Side-chain swaps in a minibinder against a bacterial 4Fe-4S dicluster protein

A histidine, able both to form hydrogen bonds and to offer a flat ring for contact, sits in a loop of the target, a bacterial 4Fe-4S dicluster domain-containing protein. The binder is a helical protein of 90 residues. All structures here are models, and each gain, loss or tie in binding is computed rather than measured.

Target sequence: MKHIIVKPESCTGCRLCQLTCSAQNFRLNTHKSARVGIVPRFPEGYFEVHLCNQCGVCQSACLVEAILVDANGAYVIDDSKCIDCGACVDSCPQKAIFRSPASPHPYMCNLCGACVPNCAAQALSWEEER

Starting binder sequence: SNPMVSMILQQLEVLKEVVEEAEKYPSVDLEEIRKKLMKAVEKEDKKESLRLVKEFQRYVKKHEKEYPLQLVRFFRANLRIIRRFIKQLP

Backbone model:
Amino acid sequence: MKHIIVKPESCTGCRLCQLTCSAQNFRLNTHKSARVGIVPRFPEGYFEVHLCNQCGVCQSACLVEAILVDANGAYVIDDSKCIDCGACVDSCPQKAIFRSPASPHPYMCNLCGACVPNCAAQALSWEEER
Amino acid sequence: SNPMVSMILQQLEVLKEVVEEAEKYPSVDLEEIRKKLMKAVEKEDKKESLRLVKEFQRYVKKHEKEYPLQLVRFFRANLRIIRRFIKQLP
Repeated sequence: MKHIIVKPESCTGCRLCQLTCSAQNFRLNTHKSARVGIVPRFPEGYFEVHLCNQCGVCQSACLVEAILVDANGAYVIDDSKCIDCGACVDSCPQKAIFRSPASPHPYMCNLCGACVPNCAAQALSWEEER
Repeated sequence: SNPMVSMILQQLEVLKEVVEEAEKYPSVDLEEIRKKLMKAVEKEDKKESLRLVKEFQRYVKKHEKEYPLQLVRFFRANLRIIRRFIKQLP
């Protein structure tokens, strides 16, 4: 199983990853619907990067068993089963399950990879380094 | 509306987060420069937008020792992206 590796010490907070993610997954030109969270921590001057690491805690927390693993190994919420209870959001150790008007239900990283080539600071990379 | 204008305005909203933090240090009002740049971009005024983003970059470079390193890194990275996008305006 592969996922995207986060090196938060490298993050500059530019948010291009969020813009790219929203465009790719929701065809929206906004940071607010992204499947990755960037939270500034001032005055320390660093950024928290909240990205799903595919740990599966959300699947165990889901009361209606709406969370599946797709062909890419990504945990995804089945919108037809989800009751929008928020248990997955509350339980995520990475704080990487999000809500926005772009979707009626919560969502997390689907491993599309659009963010990786757009991170000039190389704070995001694939686990499988070659 | 021009999708590139939309992308630039989104990045300028991101810049606001750091400008507000930077204004805790002795400096020119960076929010004023940011707002002027937003207006120039909204008008699709490429020449004025380039002038303003370069002015912002010069200010950050002139005063970089007055800011925490991570704040300088943010300014440099974000302004570089914004300038690159502005160059793509017609």

The histidine is target H31, preceded in its loop by N29 and T30. The binder's first helix runs past this loop and target L19, R15 and F42. Its fourth helix meets the target's T12 to C14 loop, L16, F42 and the strand residues G45 and F47. Every swap is made in the binder, and each design is compared with the baseline, the best design up to that point.

1. S6K with M7F, in the first helix, is predicted to destabilize the complex. Binder S6 grazes target N29 and M7 rests against target L19, but after the swaps the binder cannot be placed reliably. A long charged chain or a rigid ring may fit poorly here, although neither is tested alone.

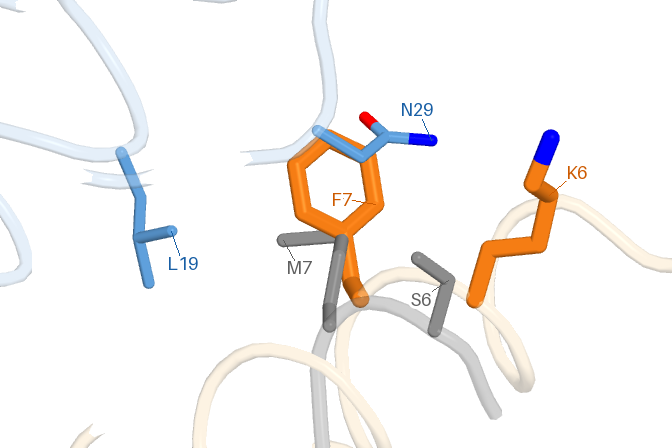
Binder swaps S6K and M7F near target L19 and N29, with old side chains gray, new ones orange and target residues blue. Dashes in these pictures mark polar contacts in a single prediction; some don't hold up in repeat predictions, and the text doesn't count them.

2. Q10E with K54R leaves predicted affinity about the same. Binder Q10 lies against target L19, N29, T30 and H31 and hydrogen-bonds to H31. Glutamate keeps these contacts and adds hydrogen bonds to T30 and the H31 backbone, while position 54, in the third helix, stays off the interface. A carboxylate is a good acceptor, yet the extra bonds bring no evident gain.

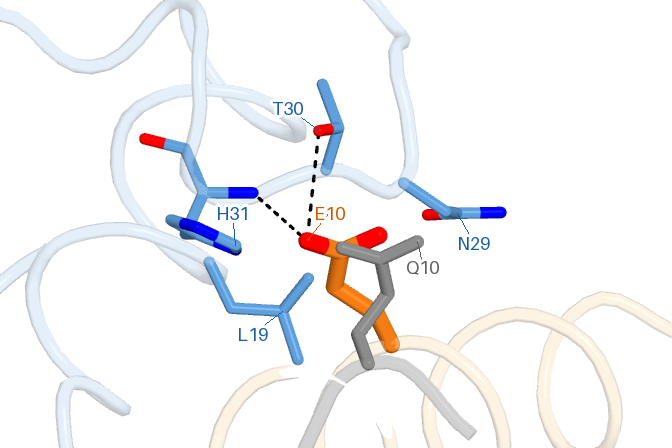
Binder swap Q10E beside target L19, N29, T30 and H31.

3. With R84V and F85N in the fourth helix, computed binding goes down. Binder F85 originally covers target L16, which R84 only brushes, and the new design has no dependable bound arrangement. Replacing an aromatic ring with a small amide plausibly removes hydrophobic cover from the leucine, though the valine may share the blame.

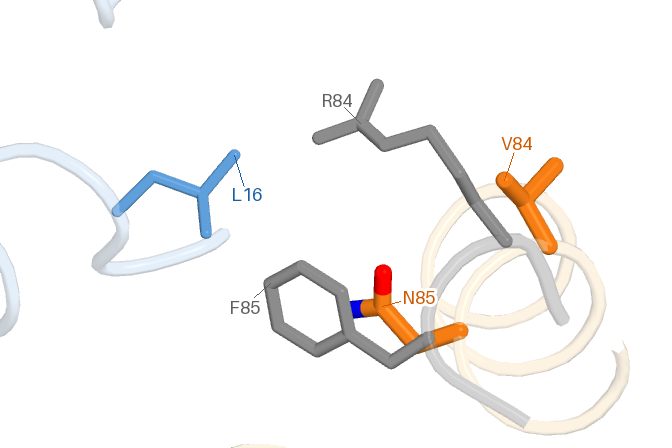
Binder swaps R84V and F85N near target L16.

4. Predicted affinity decreases with E17Y and L71H. In the baseline, binder E17 forms a salt bridge with target R15, and L71 leans on target F42. The variant yields no trustworthy model of the complex. Tyrosine cannot supply the negative charge and histidine is more polar than leucine, so either swap could be responsible.

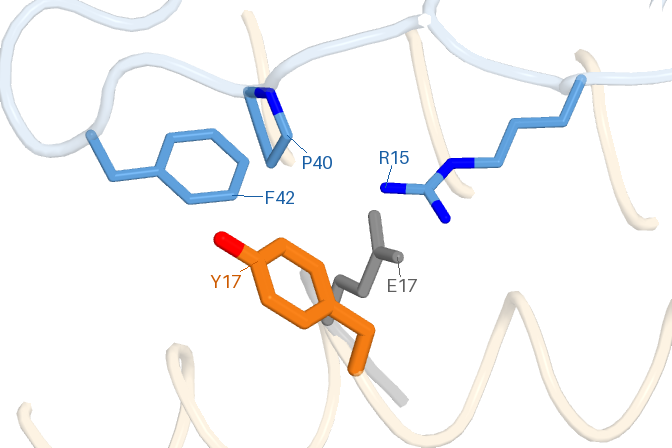
Binder swap E17Y near target R15, P40 and F42.

5. K65N with I86V makes no appreciable difference to computed binding. These positions, in the third and fourth helices, have no lasting contact with the target before or after, which fits the outcome. The baseline stays.

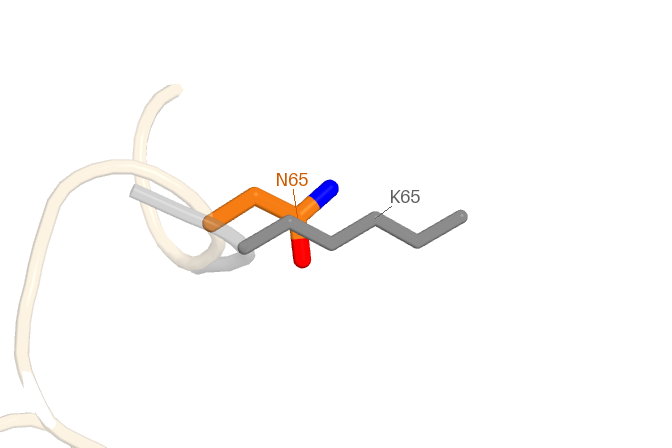
Binder swap K65N, with no target residue near enough to be drawn.

6. M7N alone roughly preserves predicted affinity. Where methionine rests against target L19, asparagine only skims L19 and N29, and binder R73 loses its hydrogen bond to the backbone of target S10. Neither interaction appears essential in this setting. The swap is not retained.

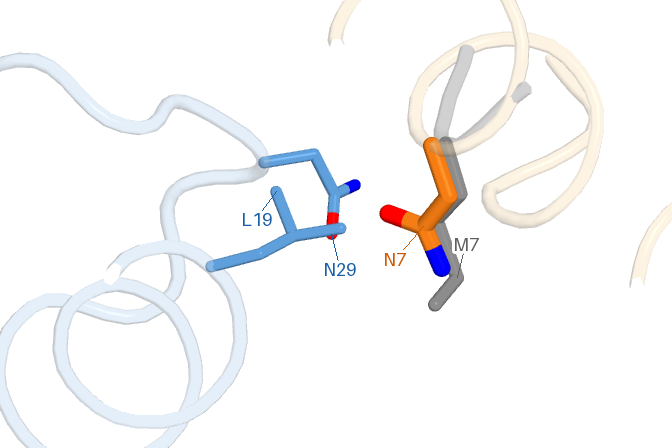
Binder swap M7N near target L19 and N29.

7. Q70F with F74Q is predicted to stabilize the complex, and the pair enters the baseline. Binder Q70 meets only target G45, whereas F70 also reaches target F42. At position 74, glutamine keeps the phenylalanine's contact with target F47 but not with G13. Elsewhere, binder M7 gains target N29, L71 leaves F42, and R73 loses its bond to the S10 backbone. The new ring may suit a surface made of an aromatic residue and a glycine, which leaves room for close approach, but this design cannot divide the credit.

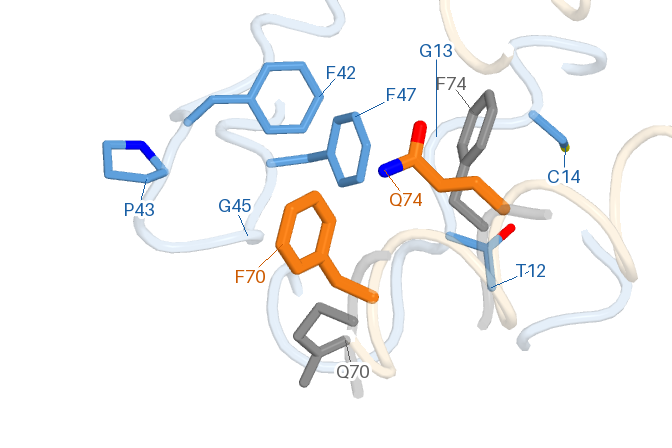
Binder swaps Q70F and F74Q among target T12, G13, C14, F42, P43, G45 and F47.

8. F70T lowers computed binding. The baseline ring spans target F42 and G45, and with threonine the binder's placement becomes uncertain. This single swap shows that position 70 matters in the current model, probably because a short, partly polar side chain cannot cover the same patch.

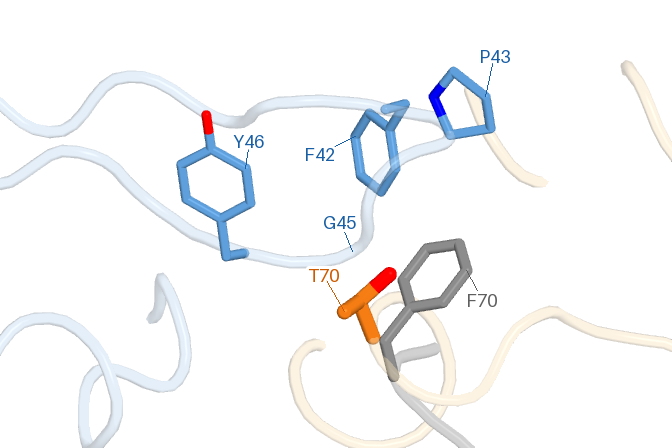
Binder swap F70T near target F42, P43, G45 and Y46.

9. With Q10D, predicted affinity increases sharply, and the swap is carried forward. In the current baseline, Q10 touches target L19, N29 and T30 without hydrogen bonding. Aspartate adds contact with H31 and hydrogen-bonds to T30, H31 and the H31 backbone. Binder S6 loses contact with target N29, but the backbone of binder P3 now bonds to N29, and binder N78 to the backbone of target C14. Glutamate made the same bonds to T30 and H31 in design 2 without benefit, so charge alone is an unlikely explanation. The shorter chain may seat the binder better and cost less flexibility, although the two acids are tested on different baselines.

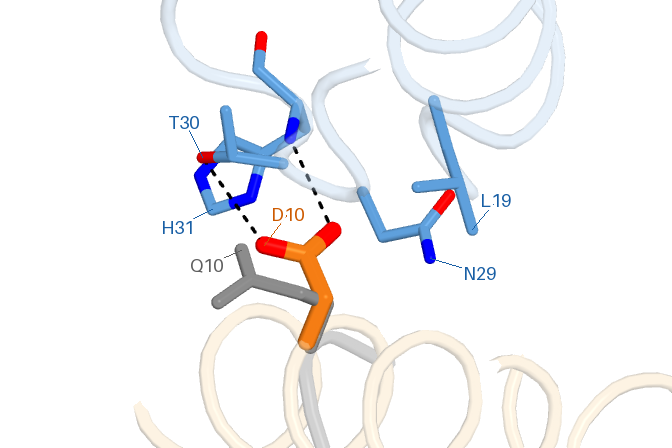
Binder swap Q10D beside target L19, N29, T30 and H31.

10. V14A is predicted to destabilize the complex severely. Binder V14 sits against both target R15 and H31, while alanine reaches only H31, and the bond from binder N78 to the target C14 backbone disappears. The valine's branches seem to fill a space that supports the neighboring polar contacts.

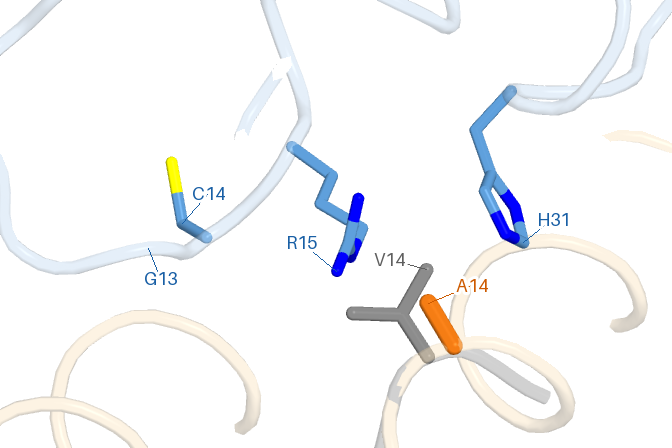
Binder swap V14A near target G13, C14, R15 and H31.

11. Computed binding goes up with E23S and K35L, and both join the baseline. Neither position, in the first and second helices respectively, engages the target consistently in either form, so the contacts do not explain the gain. An effect on the binder's own fold is possible.

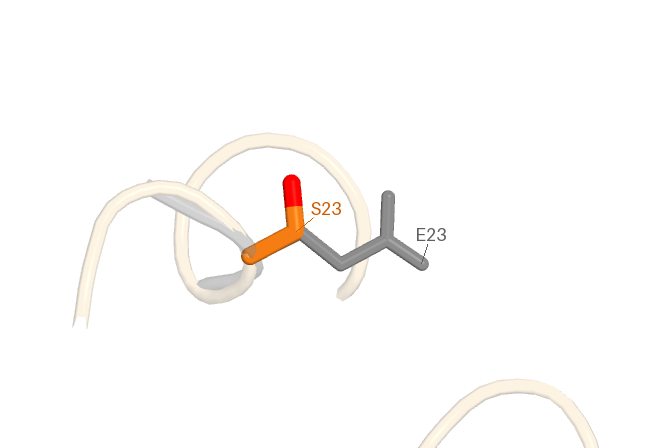
Binder swap E23S, with no target residue within drawing range.

12. I33L leaves computed binding essentially level and is not kept. It exchanges similar hydrophobic residues in the second helix, and neither holds a contact with the target.

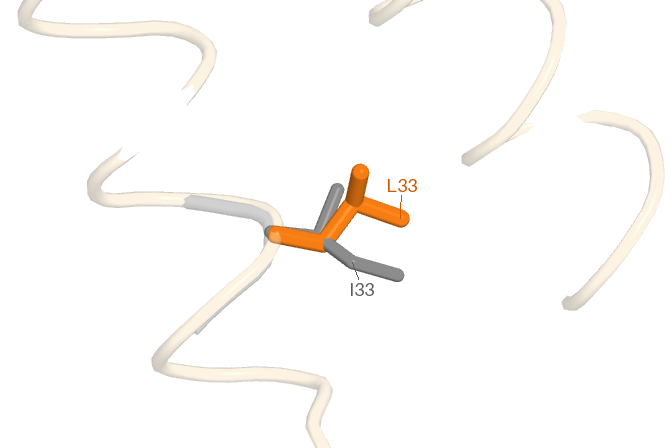
Binder swap I33L, with no target residue close enough to show.

13. M7G with V14W brings a steep decrease in predicted affinity. Binder M7 lies against target L19 and N29, and V14 against R15 and H31, but no reliable complex emerges after the swaps. Tryptophan may be too large for the valine's space, and glycine may loosen the helix. Their effects cannot be separated.

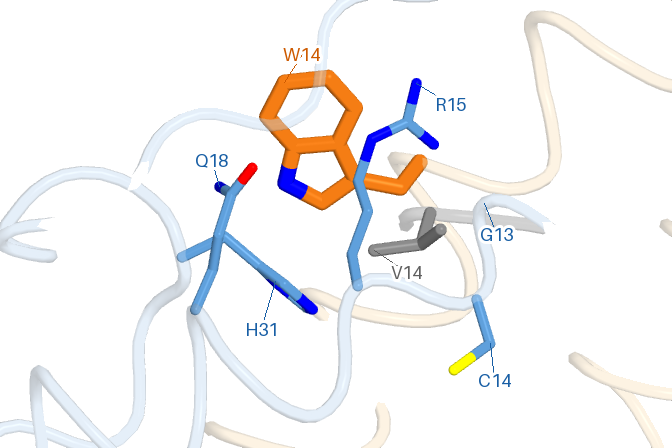
Binder swap V14W near target G13, C14, R15, Q18 and H31.

14. Predicted affinity holds steady with S6L and R84K. Binder S6, which in this baseline hydrogen-bonds to target N29, gives way to a leucine that simply rests against it. Lysine at 84 loses the arginine's marginal contact with target L16. Both original interactions look dispensable, and the baseline is unchanged.

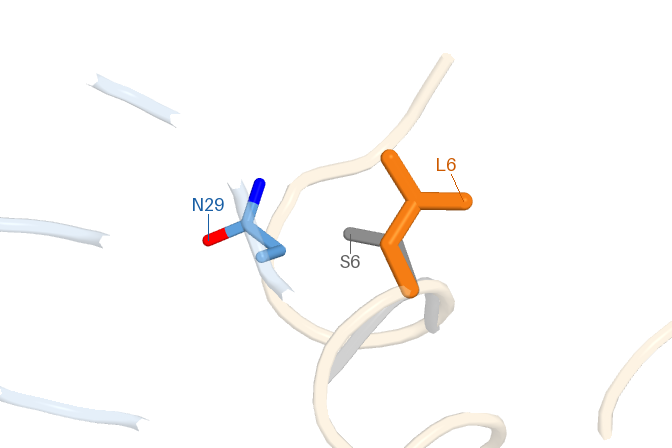
Binder swap S6L beside target N29.

15. S6T with E21D is predicted to destabilize the complex. Threonine touches target N29 without the serine's hydrogen bond, D21 maintains the glutamate's contact with target F42, and binder D10 loses contact with target L19. Design 14 also gives up the serine's bond, at no evident cost, so that loss is an unconvincing cause. Threonine's branching or the shorter acid may instead shift the first helix.

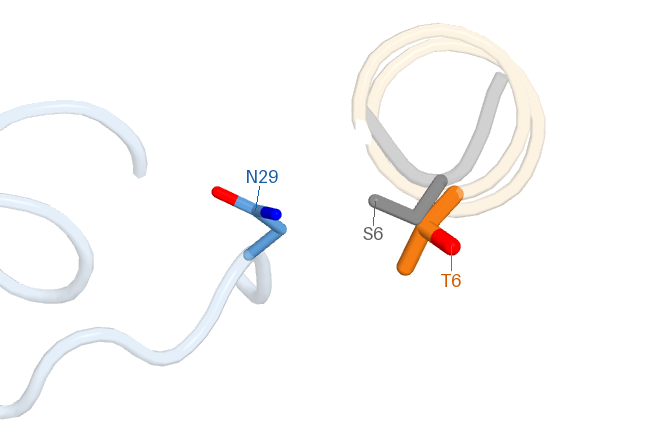
Binder swap S6T beside target N29.

16. With D10E and E21S, computed binding goes down sharply. Binder E10 retains the hydrogen bonds to target H31 and its backbone, but loses the bond to T30 and the contact with N29. S21 scarcely reaches target F42. Binder V14 moves from target H31 to C14, A77 meets target T12, and the bonds from binder S6 to target N29 and from Q74 to the target G13 backbone vanish. The pattern suggests that the longer acid displaces the binder, though the shortening at 21 may also contribute.

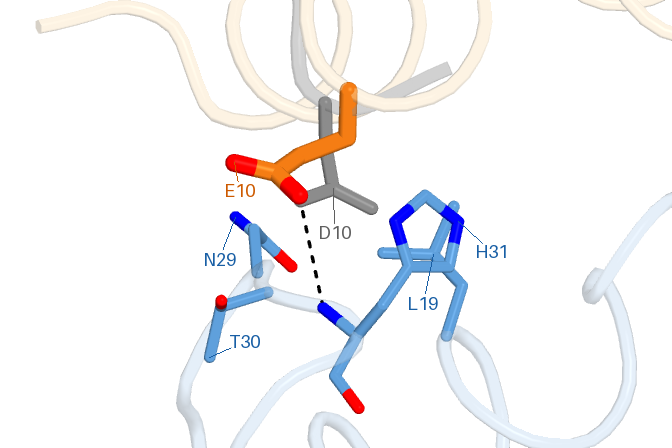
Binder swap D10E beside target L19, N29, T30 and H31.

17. Q74F, which restores the starting residue, decreases predicted affinity. Both side chains contact target G13 and F47, but only glutamine can make the baseline's hydrogen bond to the G13 backbone. Binder A77 gains target T12, while the bonds from S6 to target N29 and from N78 to the target C14 backbone are lost, as is D10's contact with target L19. Glutamine therefore has value of its own here, probably by satisfying exposed loop backbone.

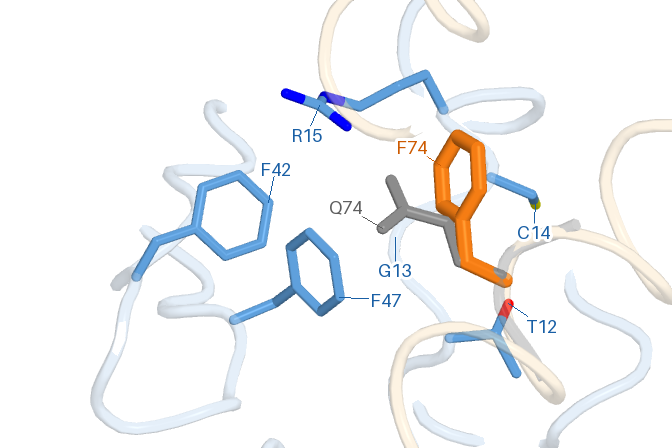
Binder swap Q74F among target T12, G13, C14, R15, F42 and F47.

18. D10N with Q74E is predicted to destabilize the complex greatly. Binder N10 still hydrogen-bonds to target H31 and its backbone, but fits less closely against H31 and no longer bonds to T30. E74 keeps target F47 and forms a salt bridge with R15, yet loses G13 and the bond to its backbone. Binder N78 also releases the target C14 backbone. The new salt bridge evidently fails to compensate, though either swap could drive the loss.

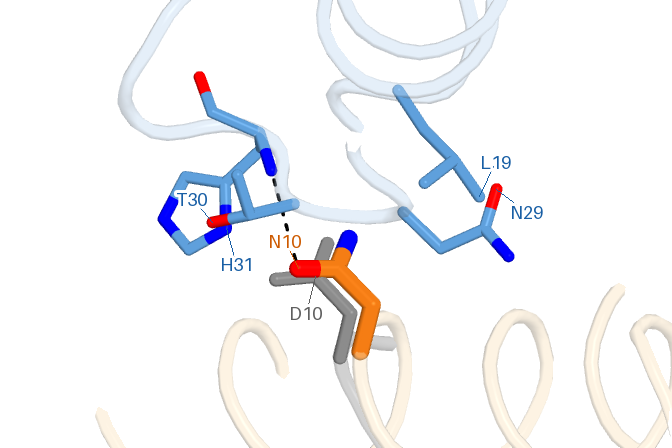
Binder swap D10N beside target L19, N29, T30 and H31.

The best design overall is design 11, which carries Q10D, E23S, K35L, Q70F and F74Q. Its modelled interface is confident, and its predicted affinity is far above that of the start.

Final binder sequence: SNPMVSMILDQLEVLKEVVEEASKYPSVDLEEIRLKLMKAVEKEDKKESLRLVKEFQRYVKKHEKEYPLFLVRQFRANLRIIRRFIKQLP

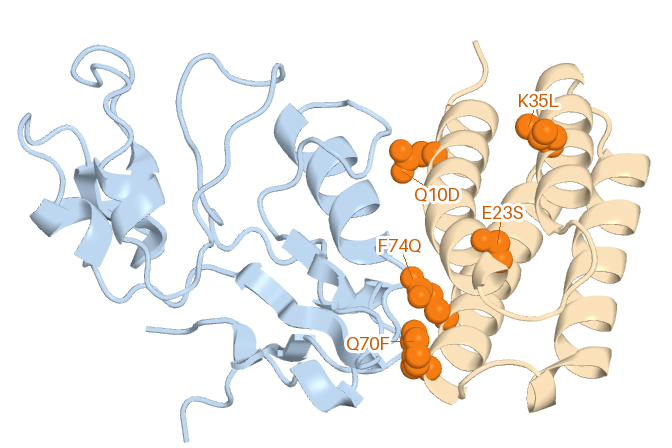
The final complex, with the target pale blue, the binder pale orange and side chains that differ from the start shown as orange spheres.

Against this target, the predictions favor a short acid at binder position 10, hydrogen-bonded to target T30 and H31, and a compact hydrophobic residue such as valine at 14, against target R15 and H31. On the fourth helix, they favor an aromatic ring at 70 over target F42 and G45, and glutamine at 74 beside the target G13 backbone, with N78 bonding to that of C14.

On weaker evidence from paired swaps, they support keeping binder E17 opposite target R15, E21 near F42 and F85 over L16. Binder positions 6, 7 and 84 accept some substitutions, and S23 with L35 is favored without a clear structural reason. The predictions argue against shrinking 14 or 70 and against restoring phenylalanine at 74. Less certainly, they disfavor bulk at 14, an acid at 74, and lengthening or neutralizing the aspartate at 10.